# A nanobody against a sigma-70 region 4 protein

Let's begin with the surface the binder covers. It is mostly helical, with some loop from either end of the chain, and it mixes charged, aliphatic and aromatic side chains. It belongs to our target, an RNA polymerase sigma-70 region 4 domain-containing protein.

Here is the target: MDGKRKINEIKWLLNKRLYTRSRAETGNPELIIDNIDIERAIKDADLTTEERETLRVHYDIVGGDSVKGGPLASQFETSRIVGLSQQTVSYRLKSAHRKIADVYFREEVGV

And here is the starting nanobody: DVQLVESGGGLVQPGGSLRLSCAASESFIRYFAMAWYRQGPGEQRELVAVISKGGETVYADSVKGRFTISRDNAKNMVYLLMSNLRPEDTAVYYCNRRRRDPWGQGTQVTVSS

A model of the two together, with the target as the first chain:
Amino acid sequence: MDGKRKINEIKWLLNKRLYTRSRAETGNPELIIDNIDIERAIKDADLTTEERETLRVHYDIVGGDSVKGGPLASQFETSRIVGLSQQTVSYRLKSAHRKIADVYFREEVGV
Amino acid sequence: DVQLVESGGGLVQPGGSLRLSCAASESFIRYFAMAWYRQGPGEQRELVAVISKGGETVYADSVKGRFTISRDNAKNMVYLLMSNLRPEDTAVYYCNRRRRDPWGQGTQVTVSS
């Protein structure tokens, strides 16, 4: 998988995380497993405090890329909440996505 | 697209064991959770077991304690070890990336009464 496809997969997983976490609380085994890998990657990524907060606001508060108006509208709303330029938010999200992808796509030894 | 080839099915007596294998055409499947499903006669396809990319597992209640899902990422393989088989385990068994890939042909498991 090339780097662009890896980033898109991470974005897909992050956007779906709110939905799958909510349904995983109802005991669905497939949804429980989906969250384990992405939550581990977020935990193990070397995100700065600023990156973690921007990621949280974007995906957990604003609702990720599936909001009305798509990814640009979502990033604009995120920038309003965190009090930063949209360019700064875009850079922080890009950096966070890359760091998460680096952890997520590491080869698992012995599995 | 990933192609998935299931094998290892057969005719077995109740209480017997079988080991199913799932071969993937692409090595990137090691980055994804994988699952086994089954479909009995006239039934809908149902989840049997799921394994995360890191090896954590979850099972349907009907197979807990009898079935073991495992993976070998170096070989791009997923396995289902089935023990203490019962007639109600009779089905075509399929592997998939959590319903994301085209379904393979499956492998028939028949547990004779």

Every structure and binding outcome here is computed, and none comes from an assay. Numbering runs sequentially along each chain, without an antibody scheme. Mutations are always in the binder, and each mutant is compared with the parent, the best design so far. At the outset, the model cannot place the nanobody on the target with confidence.

## 1. K53R

Bearing K53R in CDR2, the binder is predicted to bind less strongly. Arginine keeps the positive charge on a broader tip, but neither version docks reliably, so we have no contacts to explain the drop.

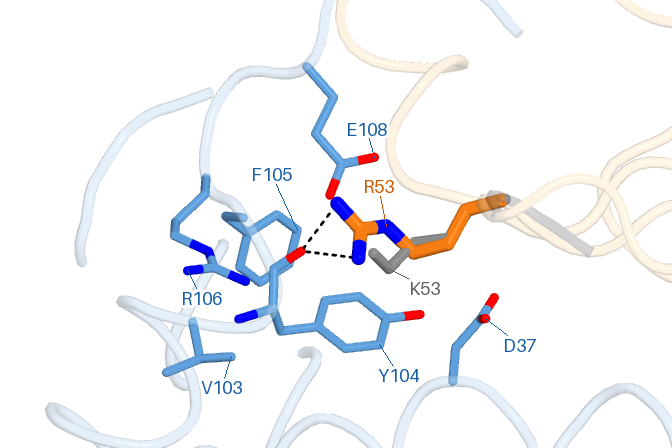
K53R near target D37, Y104 and E108, with the old side chain gray, the new one orange and target residues blue. Each close-up shows one of several predicted models, with close polar atoms joined by dashes; the text counts only contacts that most of the models share.

## 2. I51F

Predicted affinity for the I51F mutant goes down. This CDR2 position gains a bulky ring, but the pose stays uncertain and the cause is unclear.

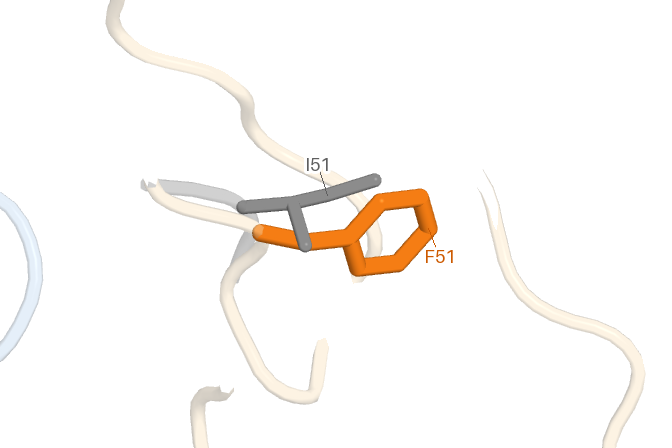
I51F, with no target residue close enough to draw.

## 3. R100M

Once R100M is made, the binder is expected to grip about as tightly as the parent. Removing this CDR3 charge leaves the docking unresolved, and we keep the starting design.

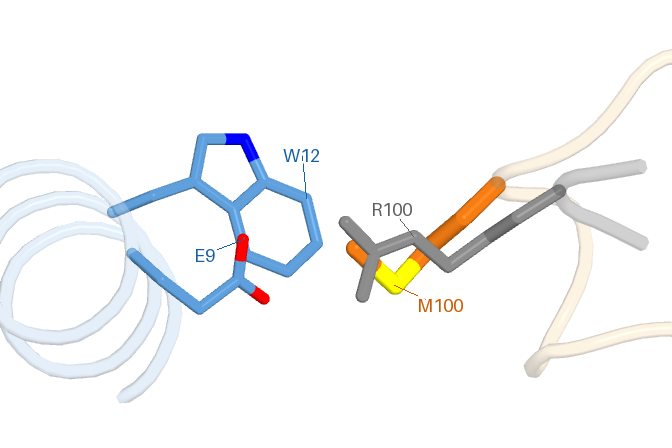
R100M with target E9 and W12.

## 4. R100K

The R100K mutant should, by computation, bind far more avidly than the parent. A credible pose now appears, yet K100 makes no consistent contact with the target, so the benefit may be indirect. This becomes our parent.

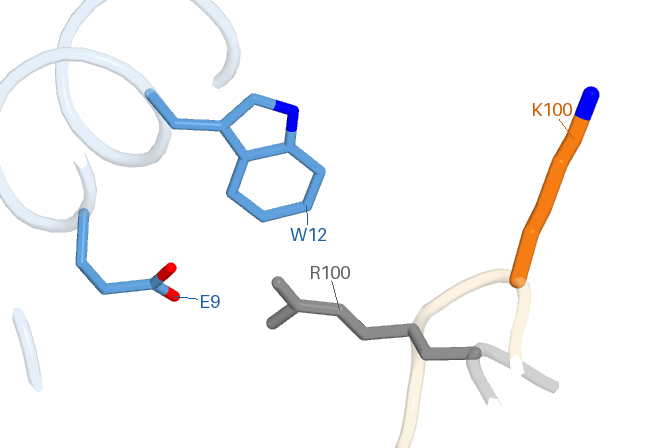
R100K with target E9 and W12.

## 5. V58L

Bearing V58L in CDR2, the binder has weaker predicted binding. Valine rests against target E30 and I33, whereas leucine reaches P29, I32 and I33, and binder L47 also meets P29. That looks like a reasonable hydrophobic match, so the contacts don't account for the loss.

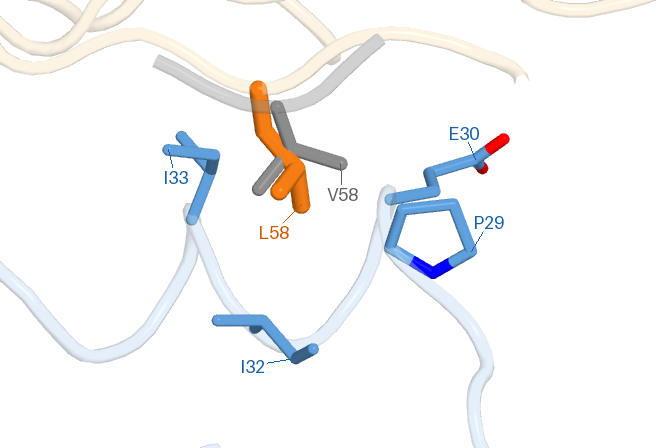
V58L beside target P29, E30, I32 and I33.

## 6. R30S, V58L and D101P

Predicted affinity for the mutant combining R30S, V58L and D101P goes up. In CDR1, S30 gives up arginine's salt bridge to target E107. L58 again covers target P29, I32 and I33, while position 101 in CDR3 has no stable contact before or after.

The wider interface shifts too. Binder F32 settles against target Y104 and F105, and binder Y37 hydrogen-bonds to target E30. Binder Y31 loses its backbone hydrogen bond to target Y104, K53 its salt bridge to target E108, and R98 its packing against target D34. We cannot credit any single mutation, and all three go forward in the new parent.

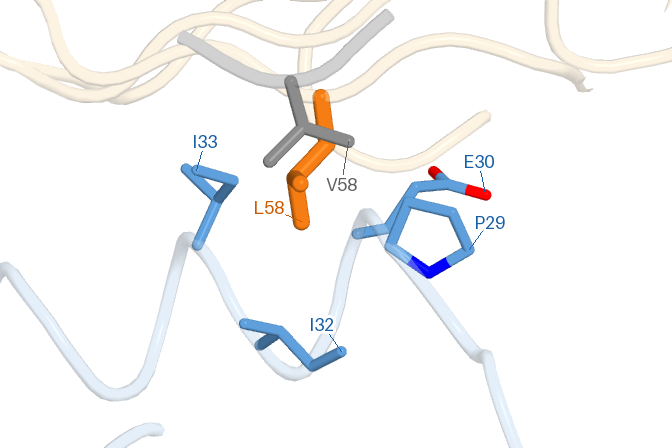
V58L, one of this mutant's changes, beside target P29, E30, I32 and I33.

## 7. R99G

Once R99G is made, the modelled grip is looser than the parent's. This CDR3 arginine forms a salt bridge with target E30, which glycine only grazes. Losing the charge pair is the likely cost.

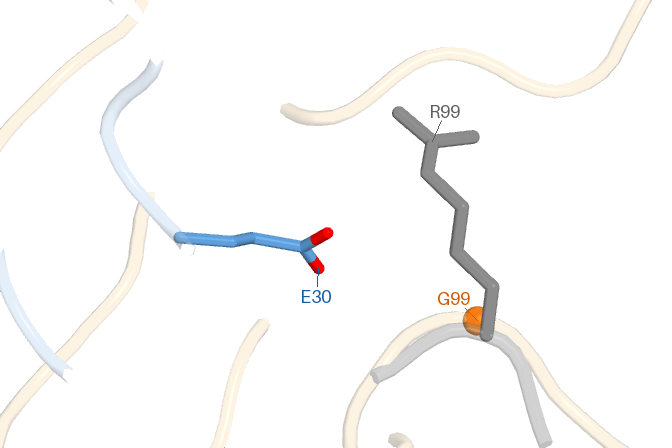
R99G with target E30.

## 8. S52P

The S52P mutant is expected to bind far less avidly. In CDR2, serine lies against target I33, and with proline there is no longer a dependable pose. Perhaps this spot needs serine's small size or hydroxyl group.

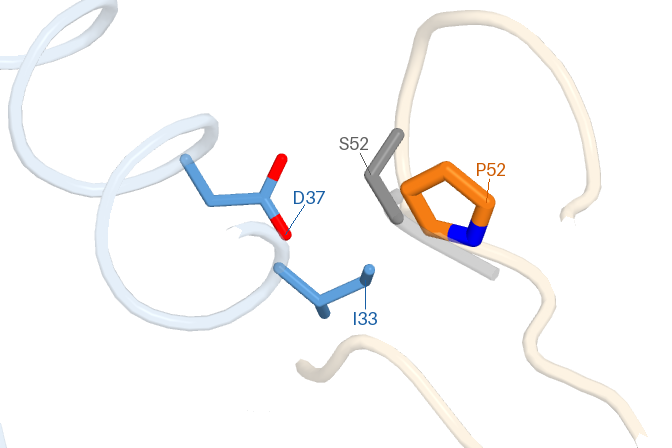
S52P near target I33 and D37.

## 9. F32I, E56T and R98A

Bearing F32I, E56T and R98A, the binder is predicted to bind far less strongly. Look at what the parent has here. F32 in CDR1 contacts target M1, E9, Y104 and F105. E56 in CDR2 lies against target I36 and pairs with R40, despite sitting near the like charge of D37. R98 in CDR3 bridges to target E9 and D34 and leans on W12. With the ring and both charges gone, docking becomes uncertain, and we cannot divide the blame.

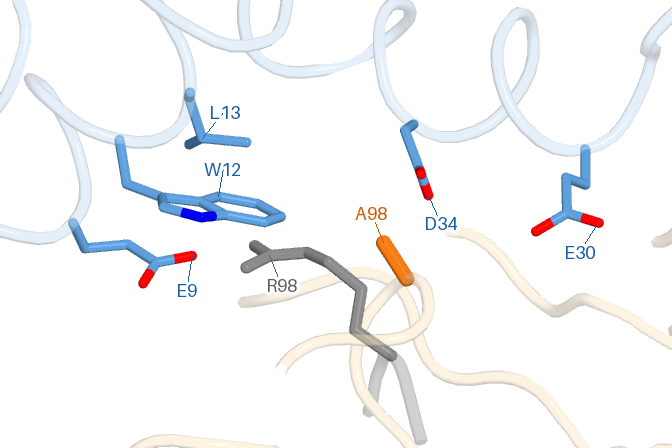
R98A, one of this mutant's changes, with target E9, W12, L13, E30 and D34.

## 10. E56P

Predicted affinity for the E56P mutant falls. Proline still touches target I36 and removes the charge near D37, but it forfeits the salt bridge to R40. That attraction seems to outweigh the repulsion, though proline may also constrain the loop.

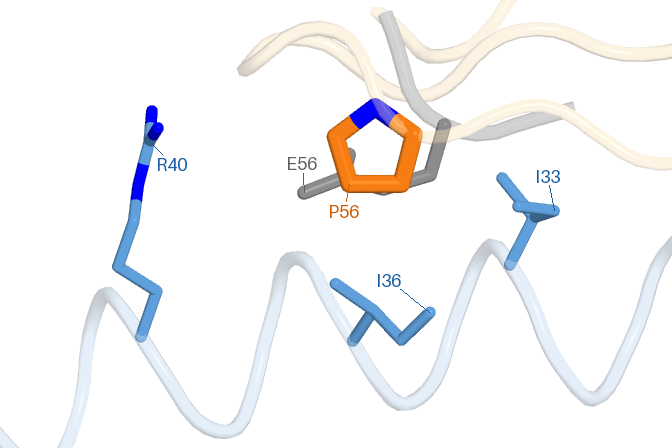
E56P with target I33, I36 and R40.

## 11. F32G

Once F32G is made, the binder is expected to hold on more loosely. The ring's contacts with target M1, E9, Y104 and F105 give way to a glancing touch on D37, and binder K53 stops packing against Y104. A large nonpolar side chain probably helps fill this region.

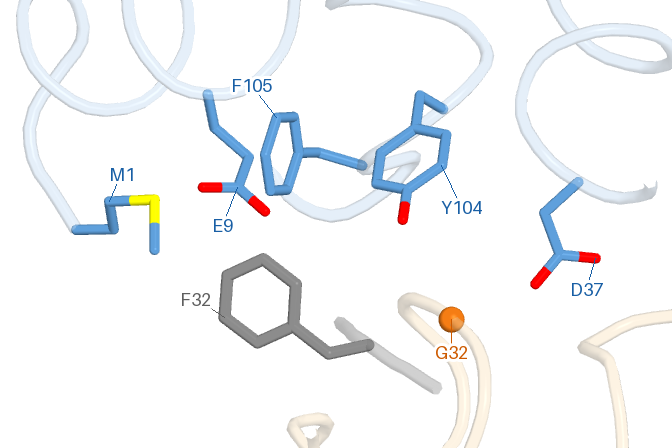
F32G with target M1, E9, D37, Y104 and F105.

## 12. F32H, A33E and R99Y

The mutant with F32H, A33E and R99Y should bind far less avidly, according to the model, and no reliable pose emerges. Histidine makes the ring at 32 more polar, and tyrosine cannot reproduce R99's salt bridge to target E30. Binder A33, in CDR1, just brushes target I33, D34 and D37, so glutamate could bring both crowding and repulsion. Any of these might contribute.

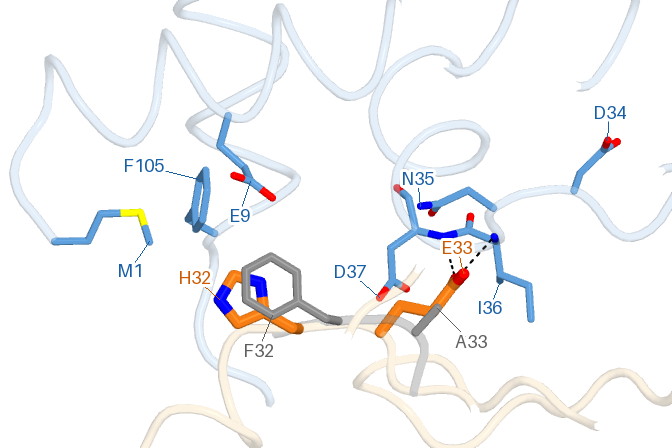
A33E and F32H with target M1, E9, D34, I36, D37 and F105.

## 13. S52W

Bearing S52W, the binder has far weaker predicted binding and can no longer be placed with confidence. Tryptophan is much larger than the serine that nestles against target I33. Together with the proline result, this suggests a snug site with little tolerance for other shapes.

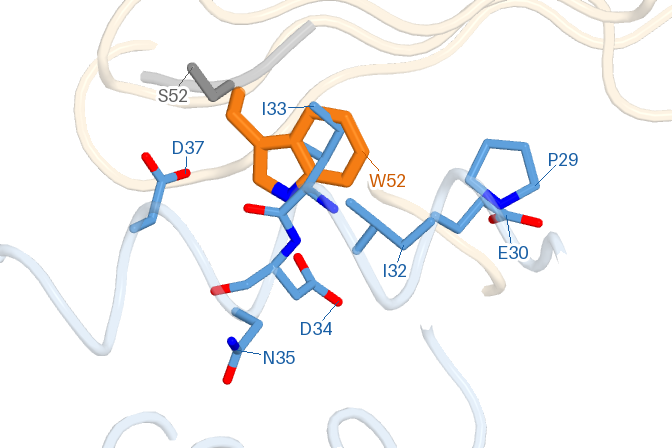
S52W laid onto the parent's pose, near target P29, E30, I33, D34 and D37.

## 14. F32D, S52V and R98S

Predicted affinity for the F32D, S52V and R98S mutant drops sharply, and its pose is unresolved. Aspartate puts a negative charge where the ring meets target E9 and F105, valine adds branching beside target I33, and serine removes the charge that pairs with target E9 and D34. These possible costs cannot be separated.

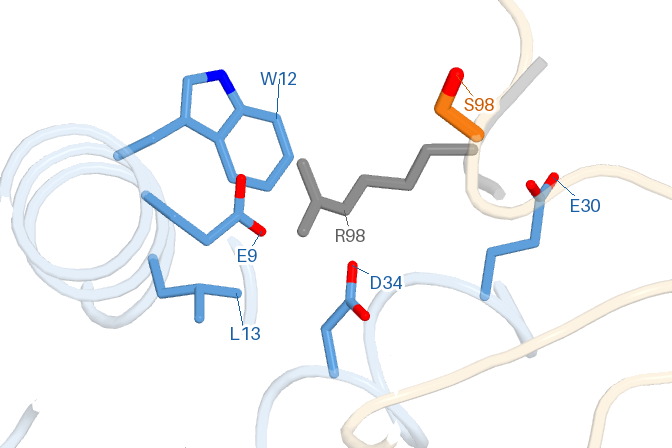
R98S laid onto the parent's pose, with target E9, W12, L13, E30 and D34.

## 15. S27V

Once S27V is made, the computed grip is far looser. Neither side chain at this CDR1 position makes lasting contact with the target. Elsewhere, binder R97 loses its salt bridge to target E9 and F32 leaves target Y104, while R98 gains packing against target D34. A change in loop shape could be responsible.

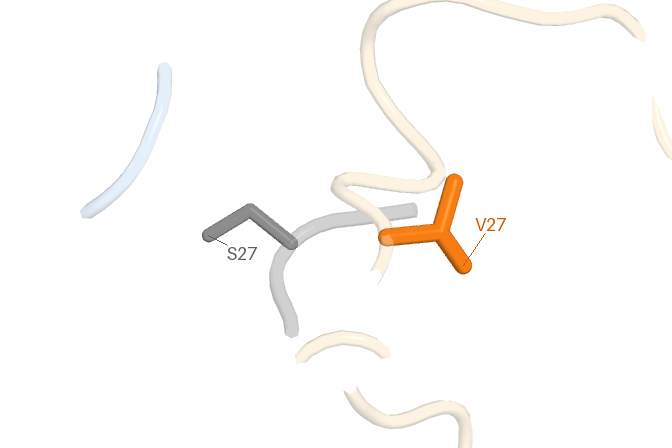
S27V, with the parent laid onto the new pose and no target residue close enough to draw.

## 16. L58T

The L58T mutant is predicted to bind less avidly. Threonine keeps contact with target P29 and I33 but misses I32. A shorter, more polar side chain plausibly suits this greasy patch less well. Reach cannot be the whole story, since valine outperforms leucine in the earlier parent.

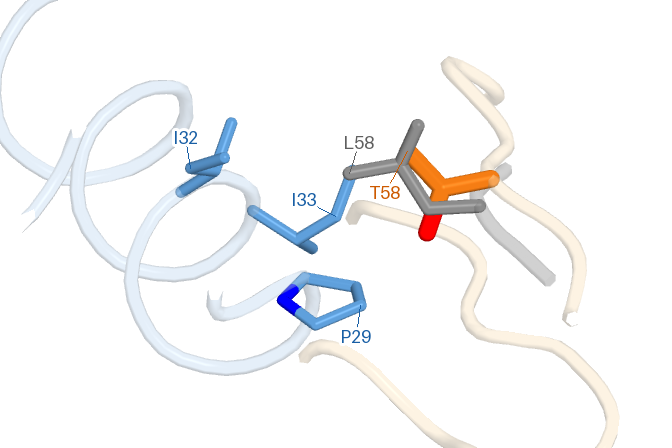
L58T beside target P29, I32 and I33.

## 17. Y31L

Bearing Y31L in CDR1, the binder is predicted to bind more strongly. Leucine, like tyrosine, rests on target F105, while binder F32 loses contact with target Y104. A compact nonpolar side chain may fit better here, although the contacts alone don't explain the gain. This is our new parent.

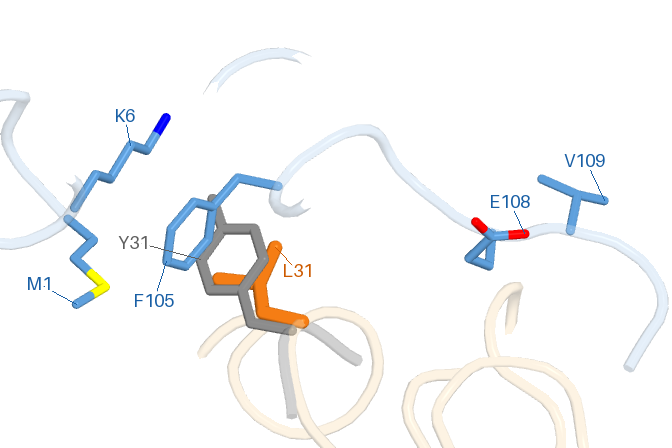
Y31L with target M1, K6, F105, E108 and V109.

## 18. E56R

Predicted affinity for the E56R mutant goes down steeply. The salt bridge to target R40 disappears, arginine only skims target I33 and I36, and binder R97 loses its bridge to target D34. Reversing the charge near R40 appears costlier than removing it with proline.

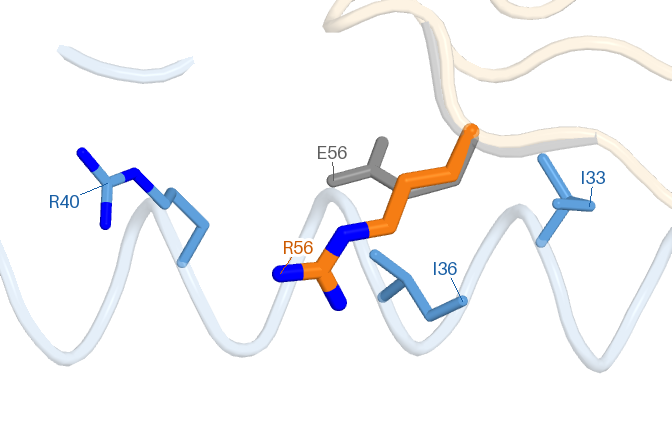
E56R with target I33, I36 and R40.

## 19. G54D

Once G54D is made, the binder is expected to grip far more loosely. This CDR2 glycine lightly touches target D37, R40 and V111. Aspartate forms a salt bridge to R40 but sits near the like charge of D37, and binder E56 loses its own bridge to R40 along with its closeness to D37. So one charge pair merely replaces another, possibly at the price of a backbone shape that needs glycine.

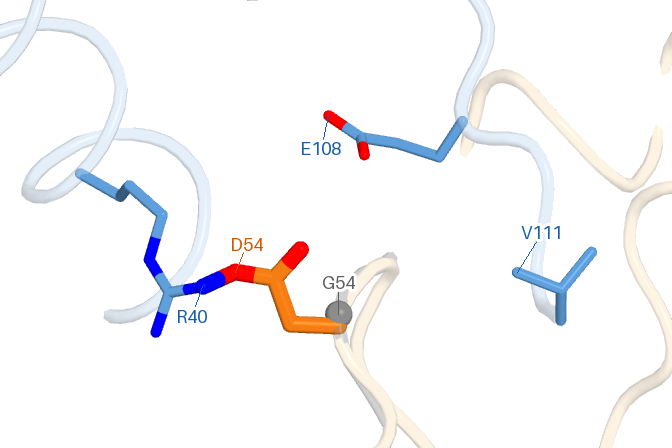
G54D with target R40, E108 and V111.

## What this target wants

The best design overall is mutant 17, carrying R30S, Y31L, V58L, R100K and D101P. Its predicted binding is far better than the starting nanobody's, and its modelled interface is moderately confident.

Here is its sequence: DVQLVESGGGLVQPGGSLRLSCAASESFISLFAMAWYRQGPGEQRELVAVISKGGETLYADSVKGRFTISRDNAKNMVYLLMSNLRPEDTAVYYCNRRRKPPWGQGTQVTVSS

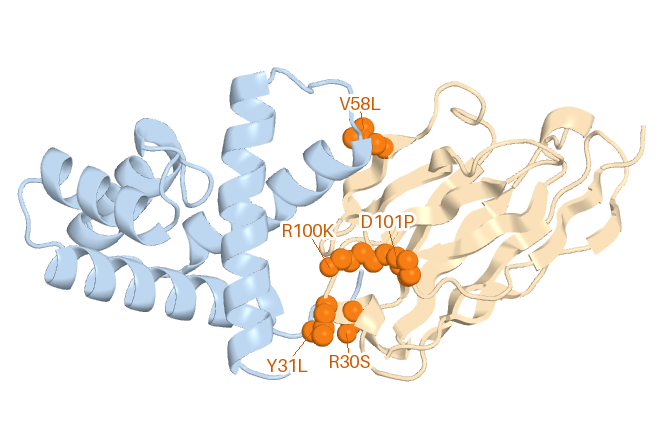
The whole final complex, with the target pale blue, the binder pale orange and side chains that differ from the start as orange spheres.

The predictions favor a positively charged CDR3, with R97 and R98 pairing with target E9 and D34, and R99 with target E30. Of these arginines, only R99 is tested alone. At binder position 100 they favor lysine, even without a direct contact.

They also favor nonpolar cover on two patches. Binder L31 and F32 meet target F105, while binder L47, V50 and L58 lie over the patch formed by target P29, I32 and I33, with leucine at 58 preferred only in the later background. CDR2 does best with a small serine at 52, glycine at 54 and glutamate at 56 facing target R40. Around these, binder Y37 hydrogen-bonds to target E30, K53 to target D37 and Y104, and N73 to the backbone of target E108.

Finally, the predictions argue against proline or great bulk at binder position 52, aspartate at 54, removing or reversing the charge at 56, and stripping away the side chain of F32 or R99. They also favor keeping S27, a reminder that a residue can matter without touching the target.